# Antibody Fv mutations against a Gimesia DUF4258 domain-containing protein

The target was a DUF4258 domain-containing protein from Gimesia.

Target sequence: MPTTHTAEKRVRRAEEYRTRFQTKRDPEALNWILKNRLHSGMSRNSVEKEIGEEGEFQEASKWLKATGGTFRTSDDAYRWGPDESGRSVYLIFRDDVLVNFDPKDFDLD

Starting Fv, numbered sequentially along each chain: VH: EVQLVESGGGLVKPGGSLKLSCAASGFTFDDAIISWVRQSPEKRLEWVAEVNLVKGSTYYPDTLTGRFTISRDNAKNTLYLEMTSLRSEDTAMYYCASDYEDKDYWGQGTLVTVSA VL: DIVMTQSPSSLAVSVGEKVTMSCRSSQSMPVRVGGKDLIAWFQQKPGQSPKMLIYWASTRYSGVPDRFTGSGSGTDFTLTISSVQAEDLAVYYCKQLGPPNTFGGGTKLEIK

Folding the sequences together gives this model.
Amino acid sequence: MPTTHTAEKRVRRAEEYRTRFQTKRDPEALNWILKNRLHSGMSRNSVEKEIGEEGEFQEASKWLKATGGTFRTSDDAYRWGPDESGRSVYLIFRDDVLVNFDPKDFDLD
Amino acid sequence: EVQLVESGGGLVKPGGSLKLSCAASGFTFDDAIISWVRQSPEKRLEWVAEVNLVKGSTYYPDTLTGRFTISRDNAKNTLYLEMTSLRSEDTAMYYCASDYEDKDYWGQGTLVTVSA
Amino acid sequence: DIVMTQSPSSLAVSVGEKVTMSCRSSQSMPVRVGGKDLIAWFQQKPGQSPKMLIYWASTRYSGVPDRFTGSGSGTDFTLTISSVQAEDLAVYYCKQLGPPNTFGGGTKLEIK
Repeated sequence: MPTTHTAEKRVRRAEEYRTRFQTKRDPEALNWILKNRLHSGMSRNSVEKEIGEEGEFQEASKWLKATGGTFRTSDDAYRWGPDESGRSVYLIFRDDVLVNFDPKDFDLD
Repeated sequence: EVQLVESGGGLVKPGGSLKLSCAASGFTFDDAIISWVRQSPEKRLEWVAEVNLVKGSTYYPDTLTGRFTISRDNAKNTLYLEMTSLRSEDTAMYYCASDYEDKDYWGQGTLVTVSA
Repeated sequence: DIVMTQSPSSLAVSVGEKVTMSCRSSQSMPVRVGGKDLIAWFQQKPGQSPKMLIYWASTRYSGVPDRFTGSGSGTDFTLTISSVQAEDLAVYYCKQLGPPNTFGGGTKLEIK
């Protein structure tokens, strides 16, 4: 039955949100990608492909701890943004793998 | 047991210089991030410097850039804050702080007084 | 620079009472780590150095009693002590962790 069409709609939606962030810096689009397309364990390259652009490297500091995880001083942070509202998000990578990431942090409301 | 001990504070005239020390023990020194924070006589707290000892990067507020410099001696597990062109508004208790194993560690502070 | 304004500047309560104190920023936090606002709360007891209580607005630091709760988002942040104890006598500071890091002016908590 129509489960194939549901998968195609999800791919199209991801492409639409990626385009909205790339072209309009739409905060809702970025938030949707972070919530629905990312998970801990992804490579940095995969994260950049899902967001649709490279992150900007940032030196890590002790305030970059994630809920429920441990921070290492050798971890790398990458910044995406600013979005249209002037806000940026940092994602933390350990040996080039996304760590300390919780999609529930992007639940609006 | 993790300890941070500041020293090198004292009385100095405006325009003078001081070098503060932060001696660290009980954790791997070159695997740490260490900050300097000062507290004025009015009890205002101000972040003044940070170093990532793994990566070697240093950070300062724009208002202090060029006057305050972090350096280190890994053999002694000691971080230094070099302060130049001191002003009366630099009078404060200077703390070094780091975290380790999810705990926030601060030294007891060293007092710097800038007065004519 | 982001200015952090704390209120009240001081208050006095009895043991067992609930305390709420406020920290307001001059603008929305421009940087998040994951989805967390970069706000920390510190406690400074008399004669002691500051100690971290809360980071990322609402995450308790290791070993902090659960009577301490951080909340808020955007420009308005709150520290709540659900049932004050005698050992909670301190000045409480909020701090935003963007460049440059800036502290609020503190709230002094006294025990009647």

All structures and effects on binding described here were computed, and none has been tested experimentally.

## Light-chain P30G

The predicted change in binding for light-chain P30G, in CDR-L1, was an increase over the starting design. Glycine kept proline's backbone hydrogen bond with target S88, but the Fv settled into a different pose. Light-chain R32 reached target V89, light-chain V33 moved from target I92 to D105, and light-chain K36 bonded to the target's K65 backbone. Backbone bonds from light-chain M29 to target R87 and light-chain R32 to target Y90 were lost.

Removing the proline ring may have freed the loop to fit better. This mutant became the working design.

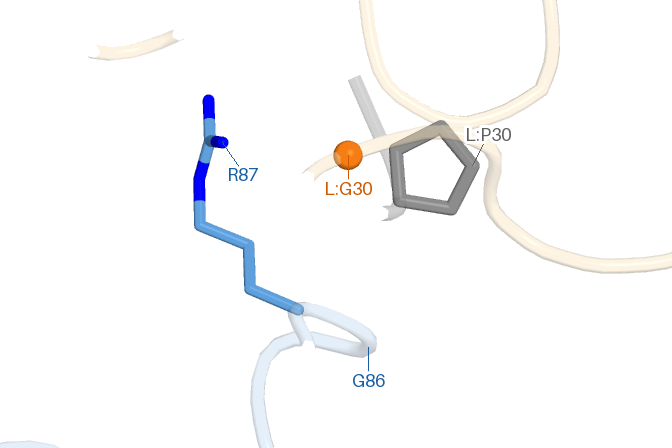
Light-chain P30G near target G86 and R87, with the old side chain gray, the new one orange and target residues blue. These views use one predicted model apiece and draw its polar contacts as dashes; a bond that most other predictions lack is treated as absent in the text.

## Light-chain G30R

Against the target, the light-chain G30R mutant was predicted to perform worse than the working design. Arginine lay against target R87, but the backbone bond with target S88 disappeared, as did the recently gained contacts of light-chain V33 and K36. Since glycine outperformed both proline and arginine, this position probably benefited from flexibility or small size. G30 stayed.

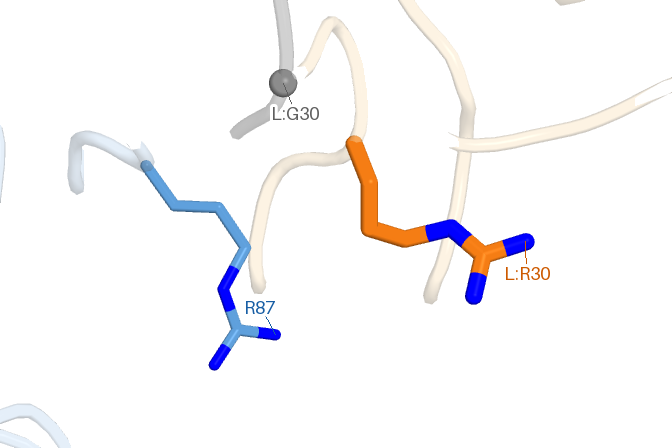
Light-chain G30R with target R87.

## Light-chain L97F

Light-chain L97F, in CDR-L3, was expected to weaken binding relative to the working design. Both side chains touched target W63, so the aromatic ring found no new partner. Nearby, light-chain P99 exchanged its backbone bond to target Q58 for simple packing and left target E59. The larger ring may have displaced the loop, and L97 was retained.

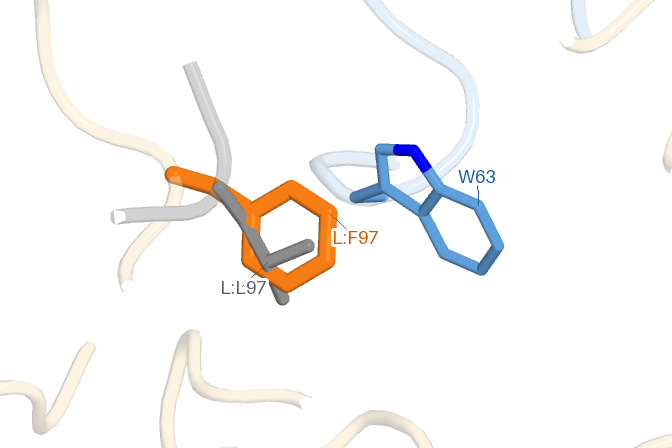
Light-chain L97F with target W63.

## Heavy-chain D102G with light-chain V31I and D37L

Combining heavy-chain D102G with light-chain V31I and D37L moved predicted binding downward. In CDR-H3, D102 had only grazed target K62 and K65, and glycine grazed target G68 and G69 instead. Light-chain I31 still met target Y90 but lacked valine's backbone bond to target R87, while light-chain L37 lost aspartate's faint contact with R87.

The pose also changed, separating light-chain Y55 from target W63. Removing acidic groups near basic target residues may have hurt, but no mutation was isolated. None was carried forward.

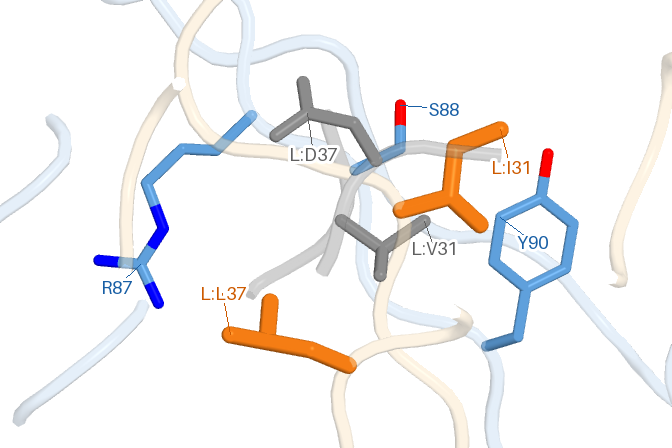
Light-chain V31I and D37L with target R87, S88 and Y90.

## Light-chain S28H, R32Y and D37Y

For light-chain S28H, R32Y and D37Y together, the computed result was an increase in binding. R32 had hydrogen-bonded to target N31 and touched target V89, but sat close to the like charge of target R87. Tyrosine kept the backbone bond with target S88 and nestled among target L30, N31, L34, V89 and F106, adding hydrogen bonds to target D83 and the P27 backbone. A neutral ring with a polar tip plausibly suited this partly hydrophobic pocket.

Light-chain H28 traded serine's bond to the target G86 backbone for packing against G86 and R87, and light-chain Y37 hydrogen-bonded to target R87. The gain belonged to the set, and all three entered the working design.

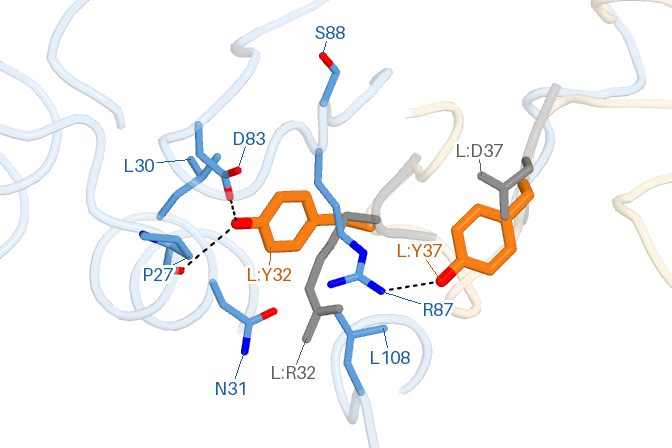
Light-chain R32Y and D37Y with target P27, L30, N31, D83, R87, S88 and L108.

## Light-chain G98E

The light-chain G98E mutant performed on par with the working design in the predictions. Where this CDR-L3 glycine had brushed target S61, glutamate formed a salt bridge with target R79 and a hydrogen bond to target Y90. However, heavy-chain S57 and light-chain P99 both lost contact with target E59, which may have offset the gains. G98 was kept.

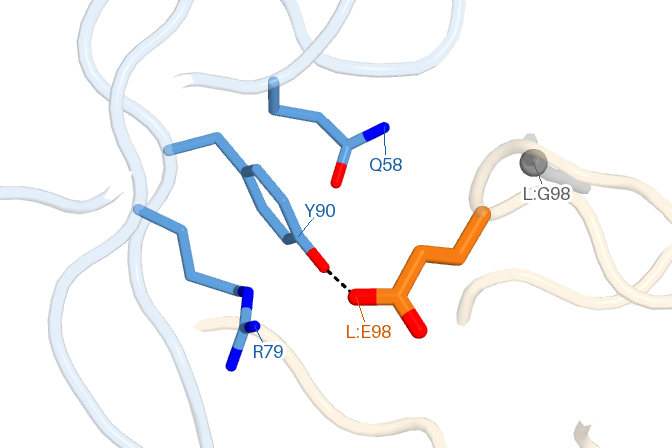
Light-chain G98E with target Q58, R79 and Y90.

## Heavy-chain D99Y and E101L with light-chain V31L

Heavy-chain D99Y and E101L with light-chain V31L left the Fv about equally potent in the model. Heavy-chain Y99 rested against target K62 and W63 without aspartate's hydrogen bonds to them. Heavy-chain L101 lost glutamate's marginal contact with K62, while heavy-chain D102 gained a salt bridge to that lysine. Light-chain L31 met target Y90 as valine had.

The changes may have balanced out, and the working design was unchanged.

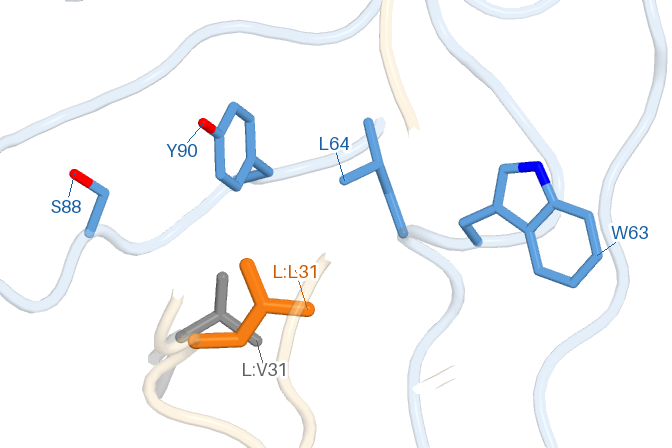
Light-chain V31L with target W63, L64, S88 and Y90.

## Light-chain L38V

With light-chain L38V, in CDR-L1, modeled binding went down. Leucine had lain against target W63 and L64, whereas valine only skimmed L64. The neighboring light-chain Y37 also lost its bond to target R87. The shorter side chain apparently could not reach across this hydrophobic face of the target helix, so L38 stayed.

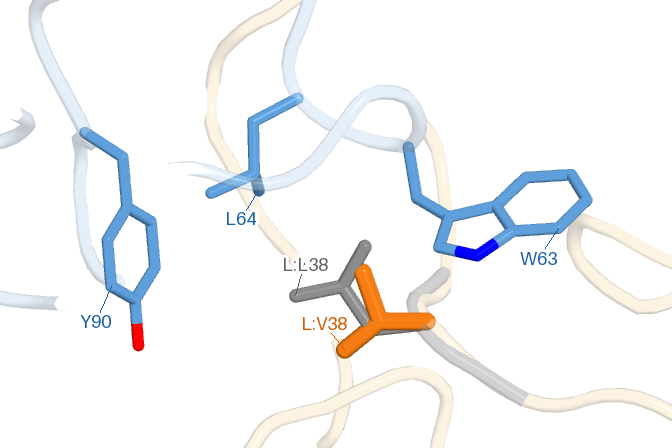
Light-chain L38V with target W63, L64 and Y90.

## Light-chain Y32S

Light-chain Y32S produced a predicted decrease in binding. Serine gave up all of tyrosine's pocket contacts and touched target L64 instead. Light-chain G30 lost its backbone bond with target S88, and light-chain V33 left target D105 and F106. A hydroxyl without the ring was apparently insufficient, suggesting that tyrosine also held the surrounding loop in place. Y32 was retained.

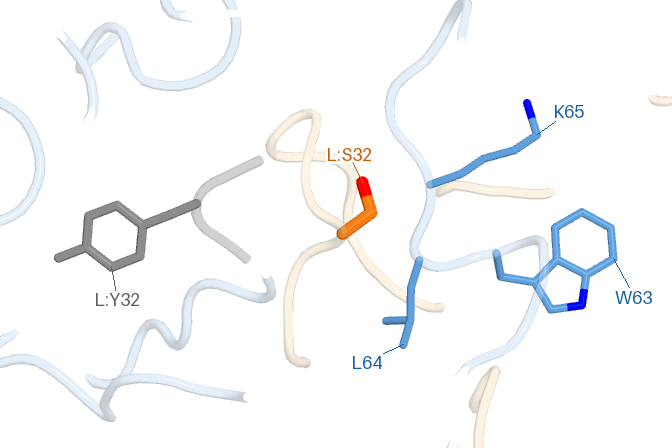
Light-chain Y32S with target W63, L64 and K65, the old binder laid onto the new pose.

## Light-chain V31I and Y55E

The mutant carrying light-chain V31I and Y55E was predicted to outperform the working design. I31 kept the contact with target Y90 and added a backbone bond to target R87. At framework position 55, glutamate touched target W63 as tyrosine had. Heavy-chain D99 lost its hydrogen bonds to target K62 and W63, and light-chain K36 lost its bond to target K65.

These contacts did not clearly explain the gain. V31I had also appeared in an earlier, poorer combination without the R87 bond, so its effect may depend on its neighbors. Both mutations joined the working design.

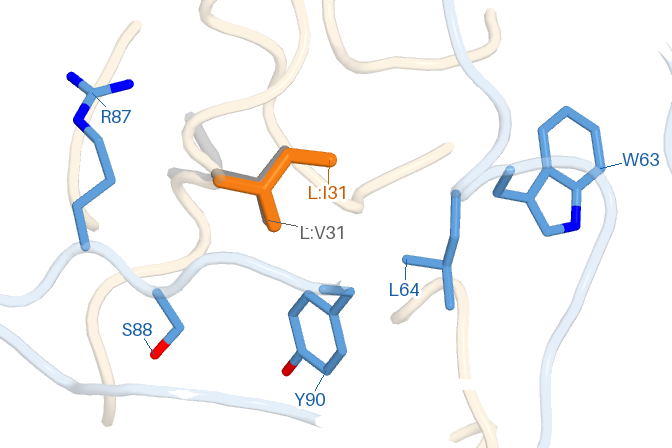
Light-chain V31I with target W63, L64, R87, S88 and Y90.

## Light-chain I31Q and W56F

Light-chain I31Q with W56F was expected to make the Fv far less potent. Q31 still touched target Y90 but lost the backbone bond to target R87. In CDR-L2, F56 remained against target W63 but, lacking the indole NH, could not reproduce tryptophan's bond to the W63 backbone.

Either the polar side chain beside Y90 or the missing donor could have contributed to the large drop. Neither mutation was kept.

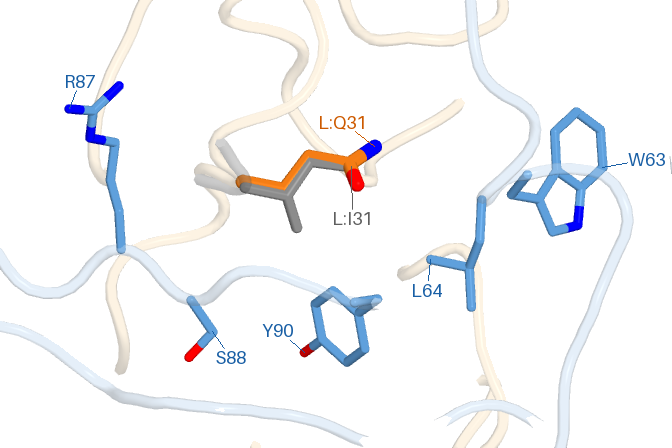
Light-chain I31Q with target W63, L64, R87, S88 and Y90.

## Heavy-chain V54S with light-chain I39L

Heavy-chain V54S with light-chain I39L moved predicted binding in neither direction. In CDR-H2, valine had covered target T73 and S74, while serine touched only T73 and hydrogen-bonded to it. Light-chain position 39 made no lasting target contact with either residue, though light-chain L38 lost contact with target Y90.

The polar target loop seemed to accept a hydrogen bond in place of some packing. The working design stayed as it was.

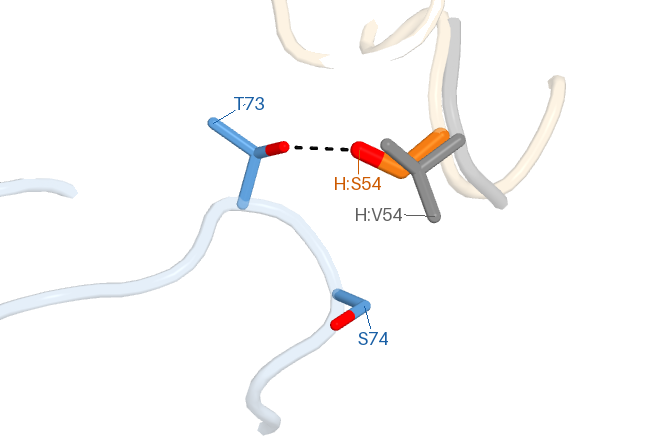
Heavy-chain V54S with target T73 and S74.

## Heavy-chain D31T with light-chain Y32K and L38V

The computed effect of heavy-chain D31T with light-chain Y32K and L38V was a large decrease in binding. In CDR-H1, T31 preserved the backbone bond to target T73. Light-chain K32, however, held none of tyrosine's contacts, and light-chain V38 kept target L64 but lost Y90. Backbone bonds from light-chain G30 to target S88 and light-chain G34 to target D105 also broke.

L38V and another replacement of Y32 had each hurt alone, making the light-chain mutations the likelier causes. All three were discarded.

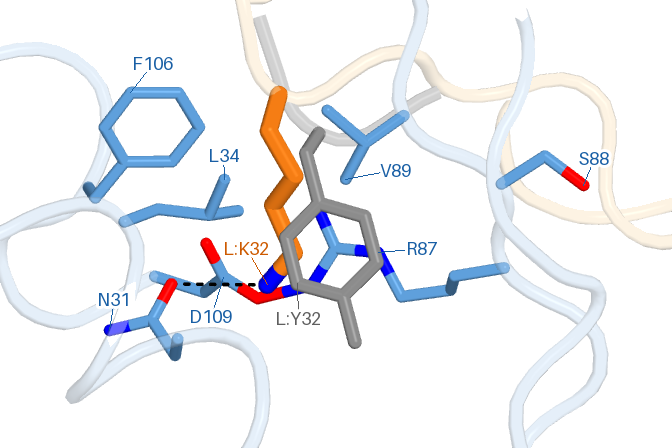
Light-chain Y32K with target N31, L34, R87, S88, V89, F106 and D109.

## Light-chain Y32R and L97V

In the model, the mutant with light-chain Y32R and L97V performed worse than the working design. Arginine kept the backbone bond with target S88, touched target V89 and F106, and formed a salt bridge with target D83. It lost target P27, L30, N31, L34 and L108, and again placed a positive charge beside target R87. V97 still touched target W63.

The salt bridge probably could not compensate for a less well-filled pocket, although L97V may also have contributed. Neither was adopted.

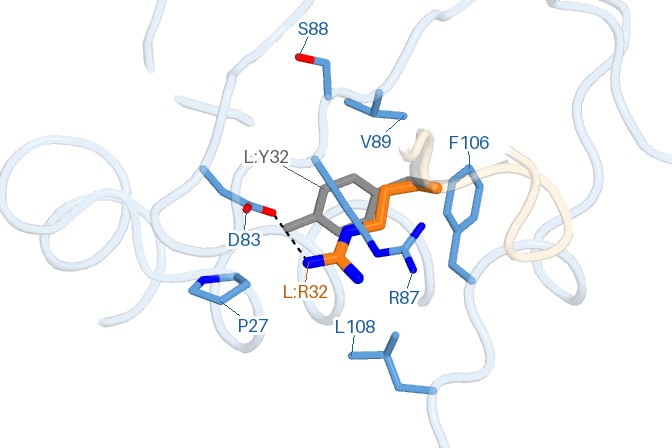
Light-chain Y32R with target P27, D83, R87, S88, V89, F106 and L108.

## Heavy-chain K103F with light-chain H28S and E55Y

Heavy-chain K103F with light-chain H28S and E55Y was predicted to render the Fv less potent. Heavy-chain F103 made a backbone bond to target K62, which lysine had hardly reached. Light-chain S28 regained its bond to the target G86 backbone but lost R87, and light-chain Y55 touched target W63 as glutamate had. Backbone bonds from light-chain G34 to target D105 and light-chain P99 to target Q58 were lost.

The decline was consistent with H28 or E55 being useful, without establishing either. The working design was retained.

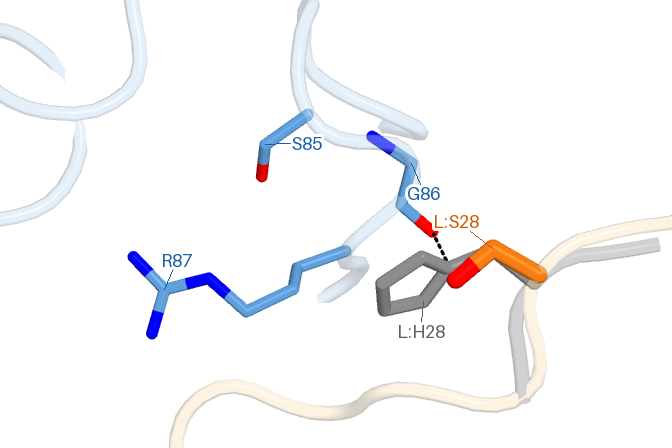
Light-chain H28S with target S85, G86 and R87.

## The resulting design and what the target favors

The best design carried light-chain S28H, P30G, V31I, R32Y, D37Y and Y55E, with the heavy chain unchanged. It was predicted to bind far better than the starting Fv, with a confidently modeled interface.

Final sequence: VH: EVQLVESGGGLVKPGGSLKLSCAASGFTFDDAIISWVRQSPEKRLEWVAEVNLVKGSTYYPDTLTGRFTISRDNAKNTLYLEMTSLRSEDTAMYYCASDYEDKDYWGQGTLVTVSA VL: DIVMTQSPSSLAVSVGEKVTMSCRSSQHMGIYVGGKYLIAWFQQKPGQSPKMLIEWASTRYSGVPDRFTGSGSGTDFTLTISSVQAEDLAVYYCKQLGPPNTFGGGTKLEIK

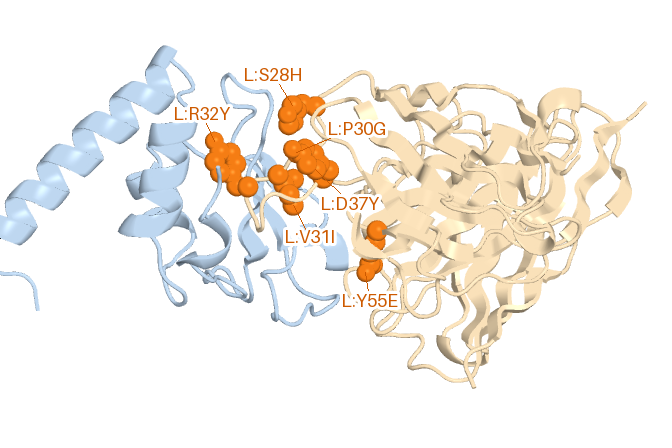
The final complex, with the target pale blue, the binder pale orange and side chains that differ from the start as orange spheres.

The predictions favored a CDR-L1 fitted closely along target G86 to Y90. Light-chain position 32 did best with tyrosine, filling the pocket around target L30, L34, V89 and F106 while bonding to target D83 and P27. Glycine suited light-chain position 30, and an aliphatic residue at 31 sat well against target Y90.

Around target W63 and L64, the predictions favored leucine at light-chain 38 and 97 and, less certainly, tryptophan at 56 and glutamate at 55. The heavy chain held target E59 and T73 to D76 largely through polar contacts, including salt bridges from heavy-chain K55, though these were little explored.

The predictions argued against small or basic residues at light-chain 32, proline or arginine at 30, valine at 38, phenylalanine at 97, and pairing Q31 with F56. An added salt bridge or hydrogen bond did not ensure better predicted binding when existing contacts were lost along with it.